# Reading a nanobody interface on a bacterial antitoxin

The surface this binder covers is mostly helical, rich in acidic side chains and dotted with aromatic ones. It belongs to a bacterial antitoxin, possibly a single domain of that protein. The binder is a nanobody, with three variable loops (CDR1 to CDR3) on a supporting framework.

Target sequence: MMDIAEATISKPLHRILSELTGAERFDIALHLATKDLVRLRLKEAEENLKMFAGRYGMSFDQFQRAWESGQIANRHSYEVERDFWEWEAAHTDRVKLNEMLDRLP

Starting nanobody: EVQLVESGGGLVQTGGSLRLSCTASGSILSFNSMGWYRQVPGTQYELVAGISSDDRTRYEDSVKGRFTISRDNAKNTLYLQMNSLKPEDTGMYYCAGLQYFLRLRSWGQGTQVTVSS

All structures and binding effects here are computed estimates, untested by experiment. Residues are numbered sequentially along each chain, not by an antibody scheme. Every change is made to the nanobody, and each trial builds on the current lead, the best design so far.

## Trial 1

Problem: Ile51, in CDR2, has no steady contact with the target. What follows from changing Ile51 to Lys?

Solution: Predicted binding is essentially unchanged, and the current lead stays. The lysine also makes no lasting contact, so its charge probably has no partner, even on this acidic target.

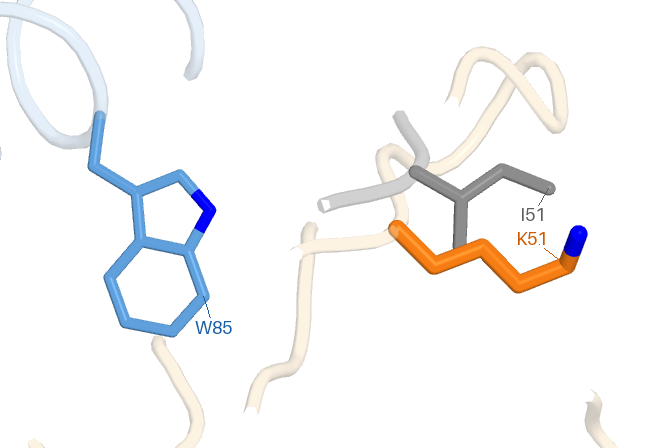
Ile51 to Lys near the target's Trp85, with the old side chain in gray, the new one in orange and target residues in blue. Here and below, any dashes link polar atoms that lie close in one sampled model; only those that persist from model to model count as bonds in the text.

## Trial 2

Problem: Gly35 in CDR1 grazes the target's Trp85, and Ser52 in CDR2 grazes its Glu88. How do Gly35 to Leu and Ser52 to Met fare together?

Solution: The pair scores about level with the current lead and is not kept. Both new side chains rest against Trp85, and Met52 also meets Glu88. The binder's Arg56 gains a salt bridge to Glu88, but its Glu60 comes close to the target's Glu81, a repulsion that may offset the gains.

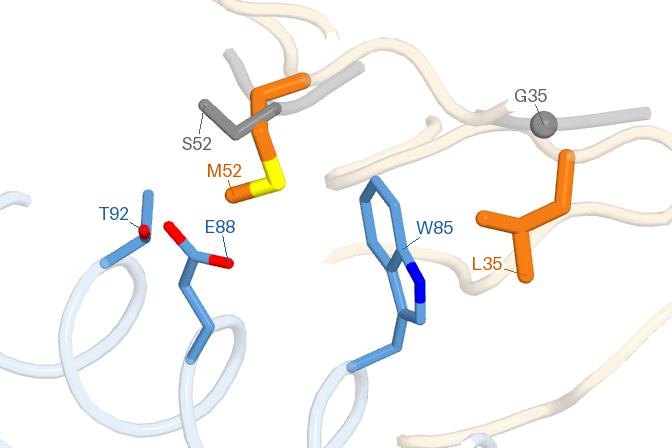
Ser52 to Met and Gly35 to Leu, with the target's Trp85, Glu88 and Thr92.

## Trial 3

Problem: Phe101, in CDR3, lies against the target's Arg41, Asp93, Lys96, Leu97 and Met100, and its backbone hydrogen-bonds to Asp93. What does Phe101 to Tyr do?

Solution: It is predicted to weaken binding and is dropped. The model finds no reliable placement for this design, so contacts cannot show why one added hydroxyl matters here.

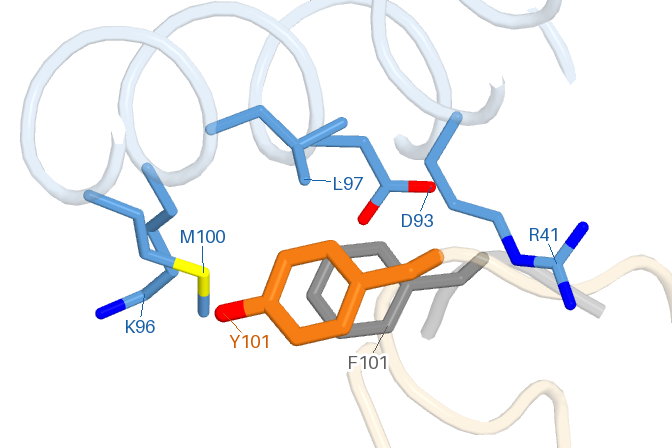
Phe101 to Tyr, with the target's Arg41, Asp93, Lys96, Leu97 and Met100.

## Trial 4

Problem: In CDR3, Gln99 has no steady contact, while Tyr100 leans on the target's Lys96. What happens with Gln99 to Arg and Tyr100 to Gly?

Solution: The design underperforms in silico and is set aside. Its position on the target is uncertain. Glycine may loosen the loop, or arginine may disturb it, but the two effects cannot be separated.

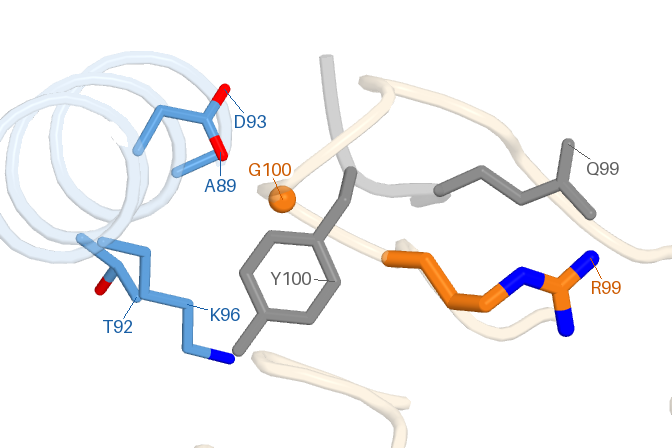
Tyr100 to Gly and Gln99 to Arg, with the target's Ala89, Thr92, Asp93 and Lys96.

## Trial 5

Problem: Phe101 covers the target's patch around Leu97 and Met100, and its neighbor Leu102 only brushes the target's Arg41. How does Phe101 to Tyr fare alongside Leu102 to Asn?

Solution: Predicted binding is reduced, so the current lead stands. Again no dependable complex emerges. Tyr101 alone already loses ground, and Asn102 does not rescue it.

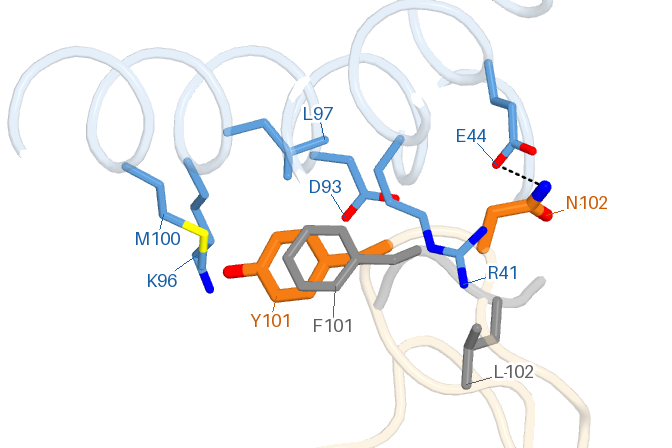
Phe101 to Tyr and Leu102 to Asn, with target residues including Arg41, Asp93, Leu97 and Met100.

## Trial 6

Problem: Asn32, in CDR1, touches the target's Ala89 and Thr92 and hydrogen-bonds to Asp93 and the Ala89 backbone. Gly50, in CDR2, has no steady contact. What comes of Asn32 to Arg with Gly50 to Glu?

Solution: This design is expected to be a far weaker binder and is discarded. It has no well-defined pose. Arginine may be too long for asparagine's close fit, or glutamate may bring unwelcome bulk and charge near an acidic surface.

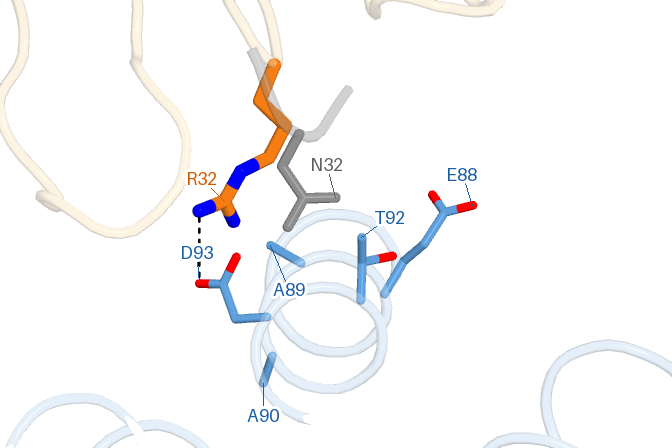
Asn32 to Arg, with the target's Glu88, Ala89, Ala90, Thr92 and Asp93.

## Trial 7

Problem: Leu29, in CDR1, makes no lasting contact, and Tyr100 rests on the target's Lys96. What is the effect of Leu29 to Ser with Tyr100 to Phe?

Solution: Predicted binding stays about the same, and neither change is kept. Ser29 remains out of contact, Phe100 touches Thr92 as well as Lys96, and the binder's Arg56 pairs with the target's Glu88. The Tyr100 hydroxyl appears dispensable.

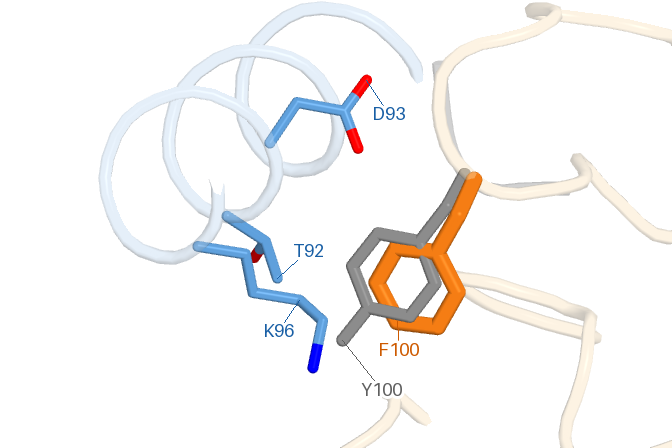
Tyr100 to Phe, with the target's Thr92, Asp93 and Lys96.

## Trial 8

Problem: Arg58, in CDR2, lies against the target's Trp67 and Phe84 and forms a salt bridge with its Glu81. What does Arg58 to Ile do?

Solution: The variant scores below the current lead and is dropped. Its binding geometry is unresolved. Arginine probably suits this spot because it can both lie along aromatic rings and pair with an acid, whereas isoleucine is shorter and uncharged.

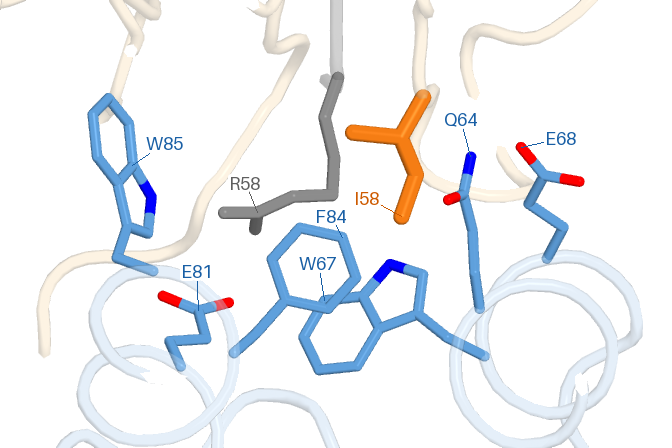
Arg58 to Ile, with target residues including Trp67, Glu81 and Phe84.

## Trial 9

Problem: Arg58 engages the target's Trp67, Glu81 and Phe84, while in CDR3 Leu98 touches its Glu86 and Tyr100 its Lys96. How do Arg58 to Pro, Leu98 to Trp and Tyr100 to Phe fare together?

Solution: They are predicted to weaken binding greatly and are not kept. No trustworthy pose results. Phe100 seems tolerated in trial 7, so suspicion falls on proline, which removes the salt bridge and may distort the backbone, and on the bulky tryptophan.

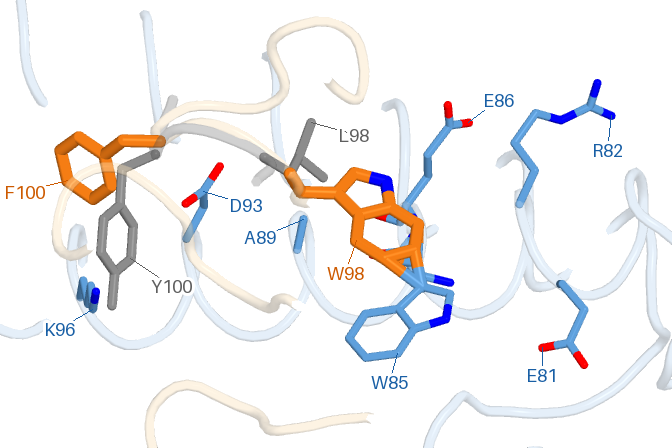
Leu98 to Trp and Tyr100 to Phe, with target residues including Trp85, Glu86 and Lys96.

## Trial 10

Problem: Ser33, in CDR1, sits against the target's Trp85, and Phe101 covers the patch around its Leu97 and Met100. What follows from Ser33 to Asn with Phe101 to Tyr?

Solution: The pair scores far above the current lead and replaces it. Asn33 keeps the Trp85 contact and adds a hydrogen bond to the target's Glu88. Tyr101 retains the contacts of Phe101 except Arg41.

Elsewhere, the binder's Gln44 hydrogen-bonds to the target's Glu79, Glu60 meets the target's His76, and Leu98 reaches Trp85, while Asn32 loses its bonds to Ala89 and Asp93. Since Tyr101 alone is unfavorable, Asn33 makes the difference, probably because its longer amide reaches Glu88. Whether Tyr101 helps in its company is unknown.

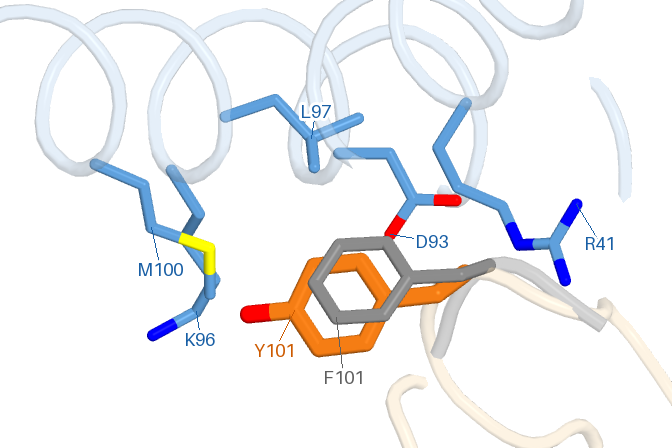
Phe101 to Tyr, with the target's Arg41, Asp93, Lys96, Leu97 and Met100.

## Trial 11

Problem: Met34, in CDR1, only skims the target's Trp85, while Arg58 engages its Trp67, Glu81 and Phe84. What happens with Met34 to Leu and Arg58 to Tyr?

Solution: Predicted binding is sharply reduced, and the current lead stays. The model cannot place this design with confidence. A ring cannot replace the salt bridge to Glu81, which fits the other losses at position 58, though Leu34 may contribute.

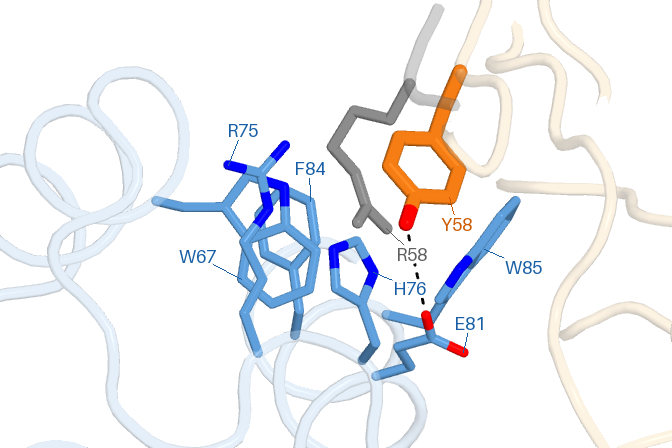
Arg58 to Tyr, with target residues including Trp67, Glu81, Phe84 and Trp85.

## Trial 12

Problem: Arg105, in CDR3, touches the target's Trp85 and forms a salt bridge with its Glu86. What does Arg105 to Tyr do?

Solution: This change is predicted to strengthen binding and joins the current lead. Tyr105 lies against both Trp85 and Glu86 and hydrogen-bonds to the latter. Its ring likely fits this surface more closely while its hydroxyl still satisfies the acid.

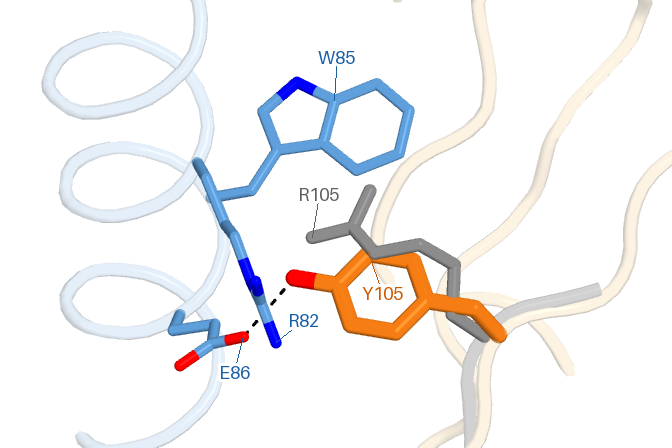
Arg105 to Tyr, with the target's Arg82, Trp85 and Glu86.

## Trial 13

Problem: Thr57, in CDR2, has no steady contact, and Tyr100 now rests on the target's Thr92 and Lys96. How do Thr57 to Ile and Tyr100 to Ser fare?

Solution: The design is expected to be a weaker binder and is set aside. Ile57 stays out of contact. Ser100 and the binder's Asn32 gain hydrogen bonds to the target's Asp93, and Arg56 meets the target's Glu88. However, Tyr101 loses its backbone bond to Asp93 and its Lys96 contact. That may outweigh the gains, though neither change can be singled out.

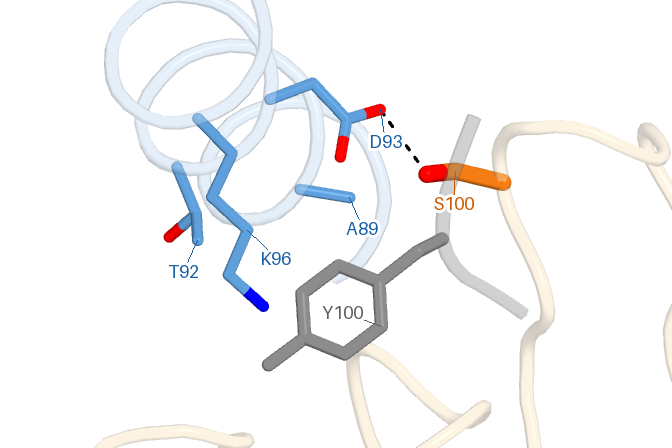
Tyr100 to Ser, with the target's Ala89, Thr92, Asp93 and Lys96.

## Trial 14

Problem: In CDR3, Ala96 grazes the target's Trp85, Leu98 lies on its Trp85 and Glu86, and Tyr100 on its Thr92 and Lys96. What comes of Ala96 to Ser, Leu98 to Val and Tyr100 to His?

Solution: The trio underperforms heavily in silico and is discarded. Ser96 meets Trp85, and His100 touches Lys96 and hydrogen-bonds to the target's Asp93, but the shorter Val98 merely brushes the target's Ala89. Although the binder's Asn32 and Asn33 gain hydrogen bonds, its Arg58 leaves the target's Trp67, and its Glu60 and Asp61 stop packing against the target's His76. The lost packing plausibly costs more than the new bonds return.

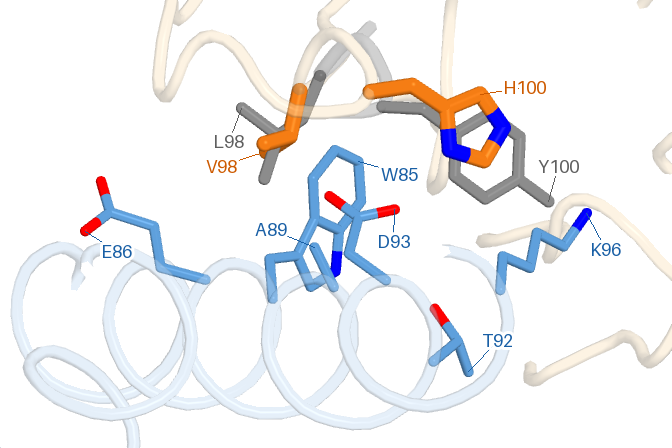
Tyr100 to His and Leu98 to Val, with target residues including Trp85, Glu86, Asp93 and Lys96.

## Trial 15

Problem: Leu29 has no steady contact, Tyr100 touches the target's Thr92 and Lys96, and Arg103, in CDR3, now only rests against the target's Asn48. What is the effect of Leu29 to Ser, Tyr100 to Ser and Arg103 to Tyr?

Solution: Predicted binding is improved, and all three enter the current lead. Tyr103 lies over the target's Ala89 and Ala90 and hydrogen-bonds to its Asp93. Ser29 makes no steady contact, Ser100 only grazes Asp93, and the binder's Asn32 loses a bond to Thr92. Tyr103 is the likeliest contributor, since small alanines leave room for a ring, but it is not tested alone.

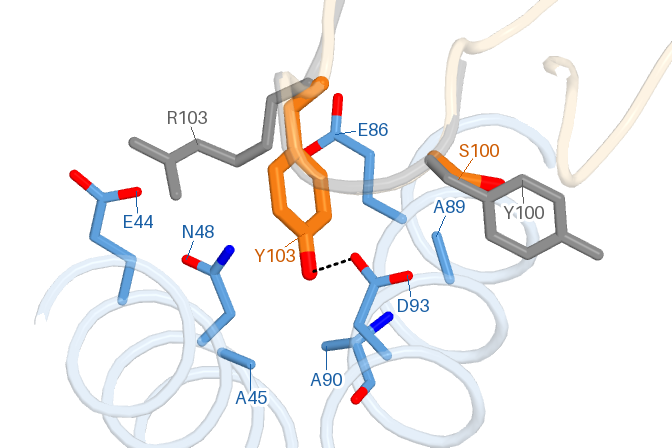
Arg103 to Tyr and Tyr100 to Ser, with target residues including Asn48, Ala89, Ala90 and Asp93.

## Trial 16

Problem: Ser30, in CDR1, makes no lasting contact, and Ser52 barely reaches the target's Glu88. What follows from Ser30 to Ile with Ser52 to Asn?

Solution: The pair outperforms the current lead in silico and takes its place. Asn52 rests against Glu88 and hydrogen-bonds to it, something the methionine of trial 2 does not do. That bond is the probable reason, although Ile30, still out of contact, could act indirectly.

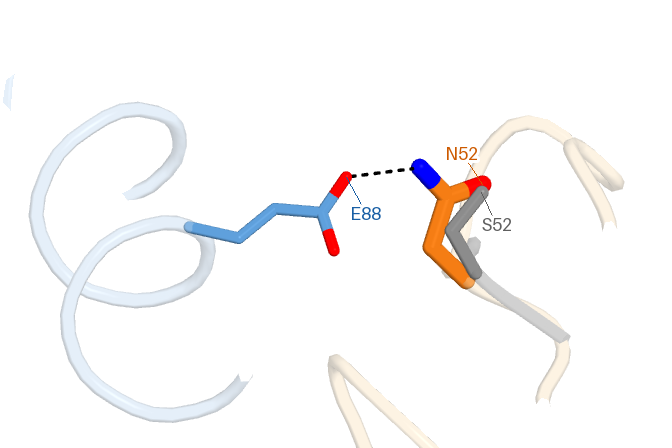
Ser52 to Asn, with the target's Glu88.

## Trial 17

Problem: Gly35 grazes the target's Trp85, Ser53 in CDR2 its Thr92 and Lys96, and Ser100 its Asp93. How do Gly35 to Ser, Ser53 to Arg and Ser100 to Thr fare together?

Solution: The design scores far below the current lead and is not kept. Ser35 and Arg53 hold no steady contact, and Thr100 still only skims Asp93. The binder's Asn32 gains a bond to Asp93 and its Arg58 meets Trp85. However, Asn33 loses its bond to the target's Glu88, Asn52 its packing there, and framework Tyr37 its Trp85 contact. Those losses probably explain the drop, whichever change causes them.

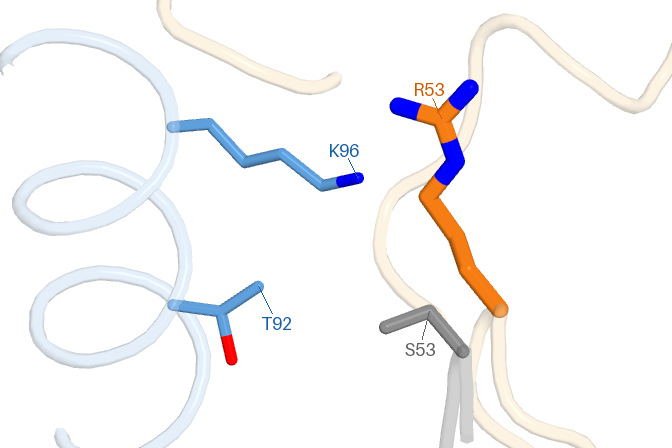
Ser53 to Arg, with the target's Thr92 and Lys96.

## What the target wants

The best design comes from trial 16. It carries Ser29, Ile30, Asn33, Asn52, Ser100, Tyr101, Tyr103 and Tyr105, and is expected to be a far stronger binder than the start, with a confidently modeled interface.

Final nanobody: EVQLVESGGGLVQTGGSLRLSCTASGSISIFNNMGWYRQVPGTQYELVAGINSDDRTRYEDSVKGRFTISRDNAKNTLYLQMNSLKPEDTGMYYCAGLQSYLYLYSWGQGTQVTVSS

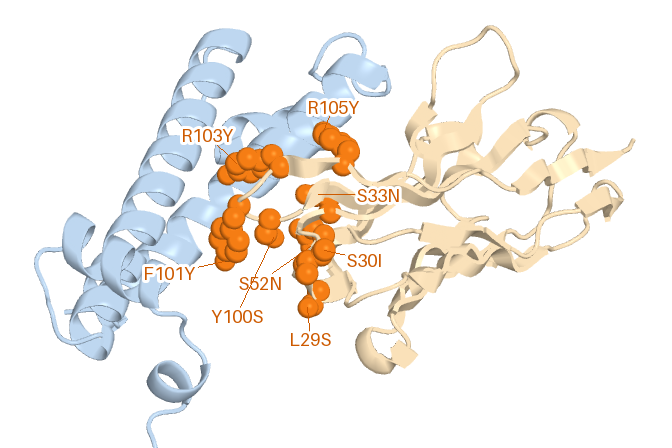
The final complex, with the target in pale blue, the binder in pale orange and side chains that differ from the start as orange spheres.

The predictions favor enclosing the target's Trp85, here with the binder's Asn33, Tyr37, Leu47, Leu98 and Tyr105. Along the same helix, they favor neutral hydrogen-bond donors facing the acids: asparagines at 33 and 52 for Glu88, and tyrosines at 103 and 105 for Asp93 and Glu86. An aromatic ring at 101 covers the target's Leu97 and Met100, with tyrosine succeeding only alongside Asn33.

Positive charge appears most valuable at Arg58, which joins the target's Glu81 to contacts with its Trp67 and Phe84. The binder's Arg56 and Asp61 also form salt bridges, to the target's Glu68 and Arg75, though neither is varied. Position 100 can do without a ring.

The predictions argue against replacing Arg58 and, less firmly because other changes come along, against resizing Leu98 or placing arginine at 32 or 53. Above all, they disfavor new contacts that come at the expense of those around the target's Trp85 and Glu88.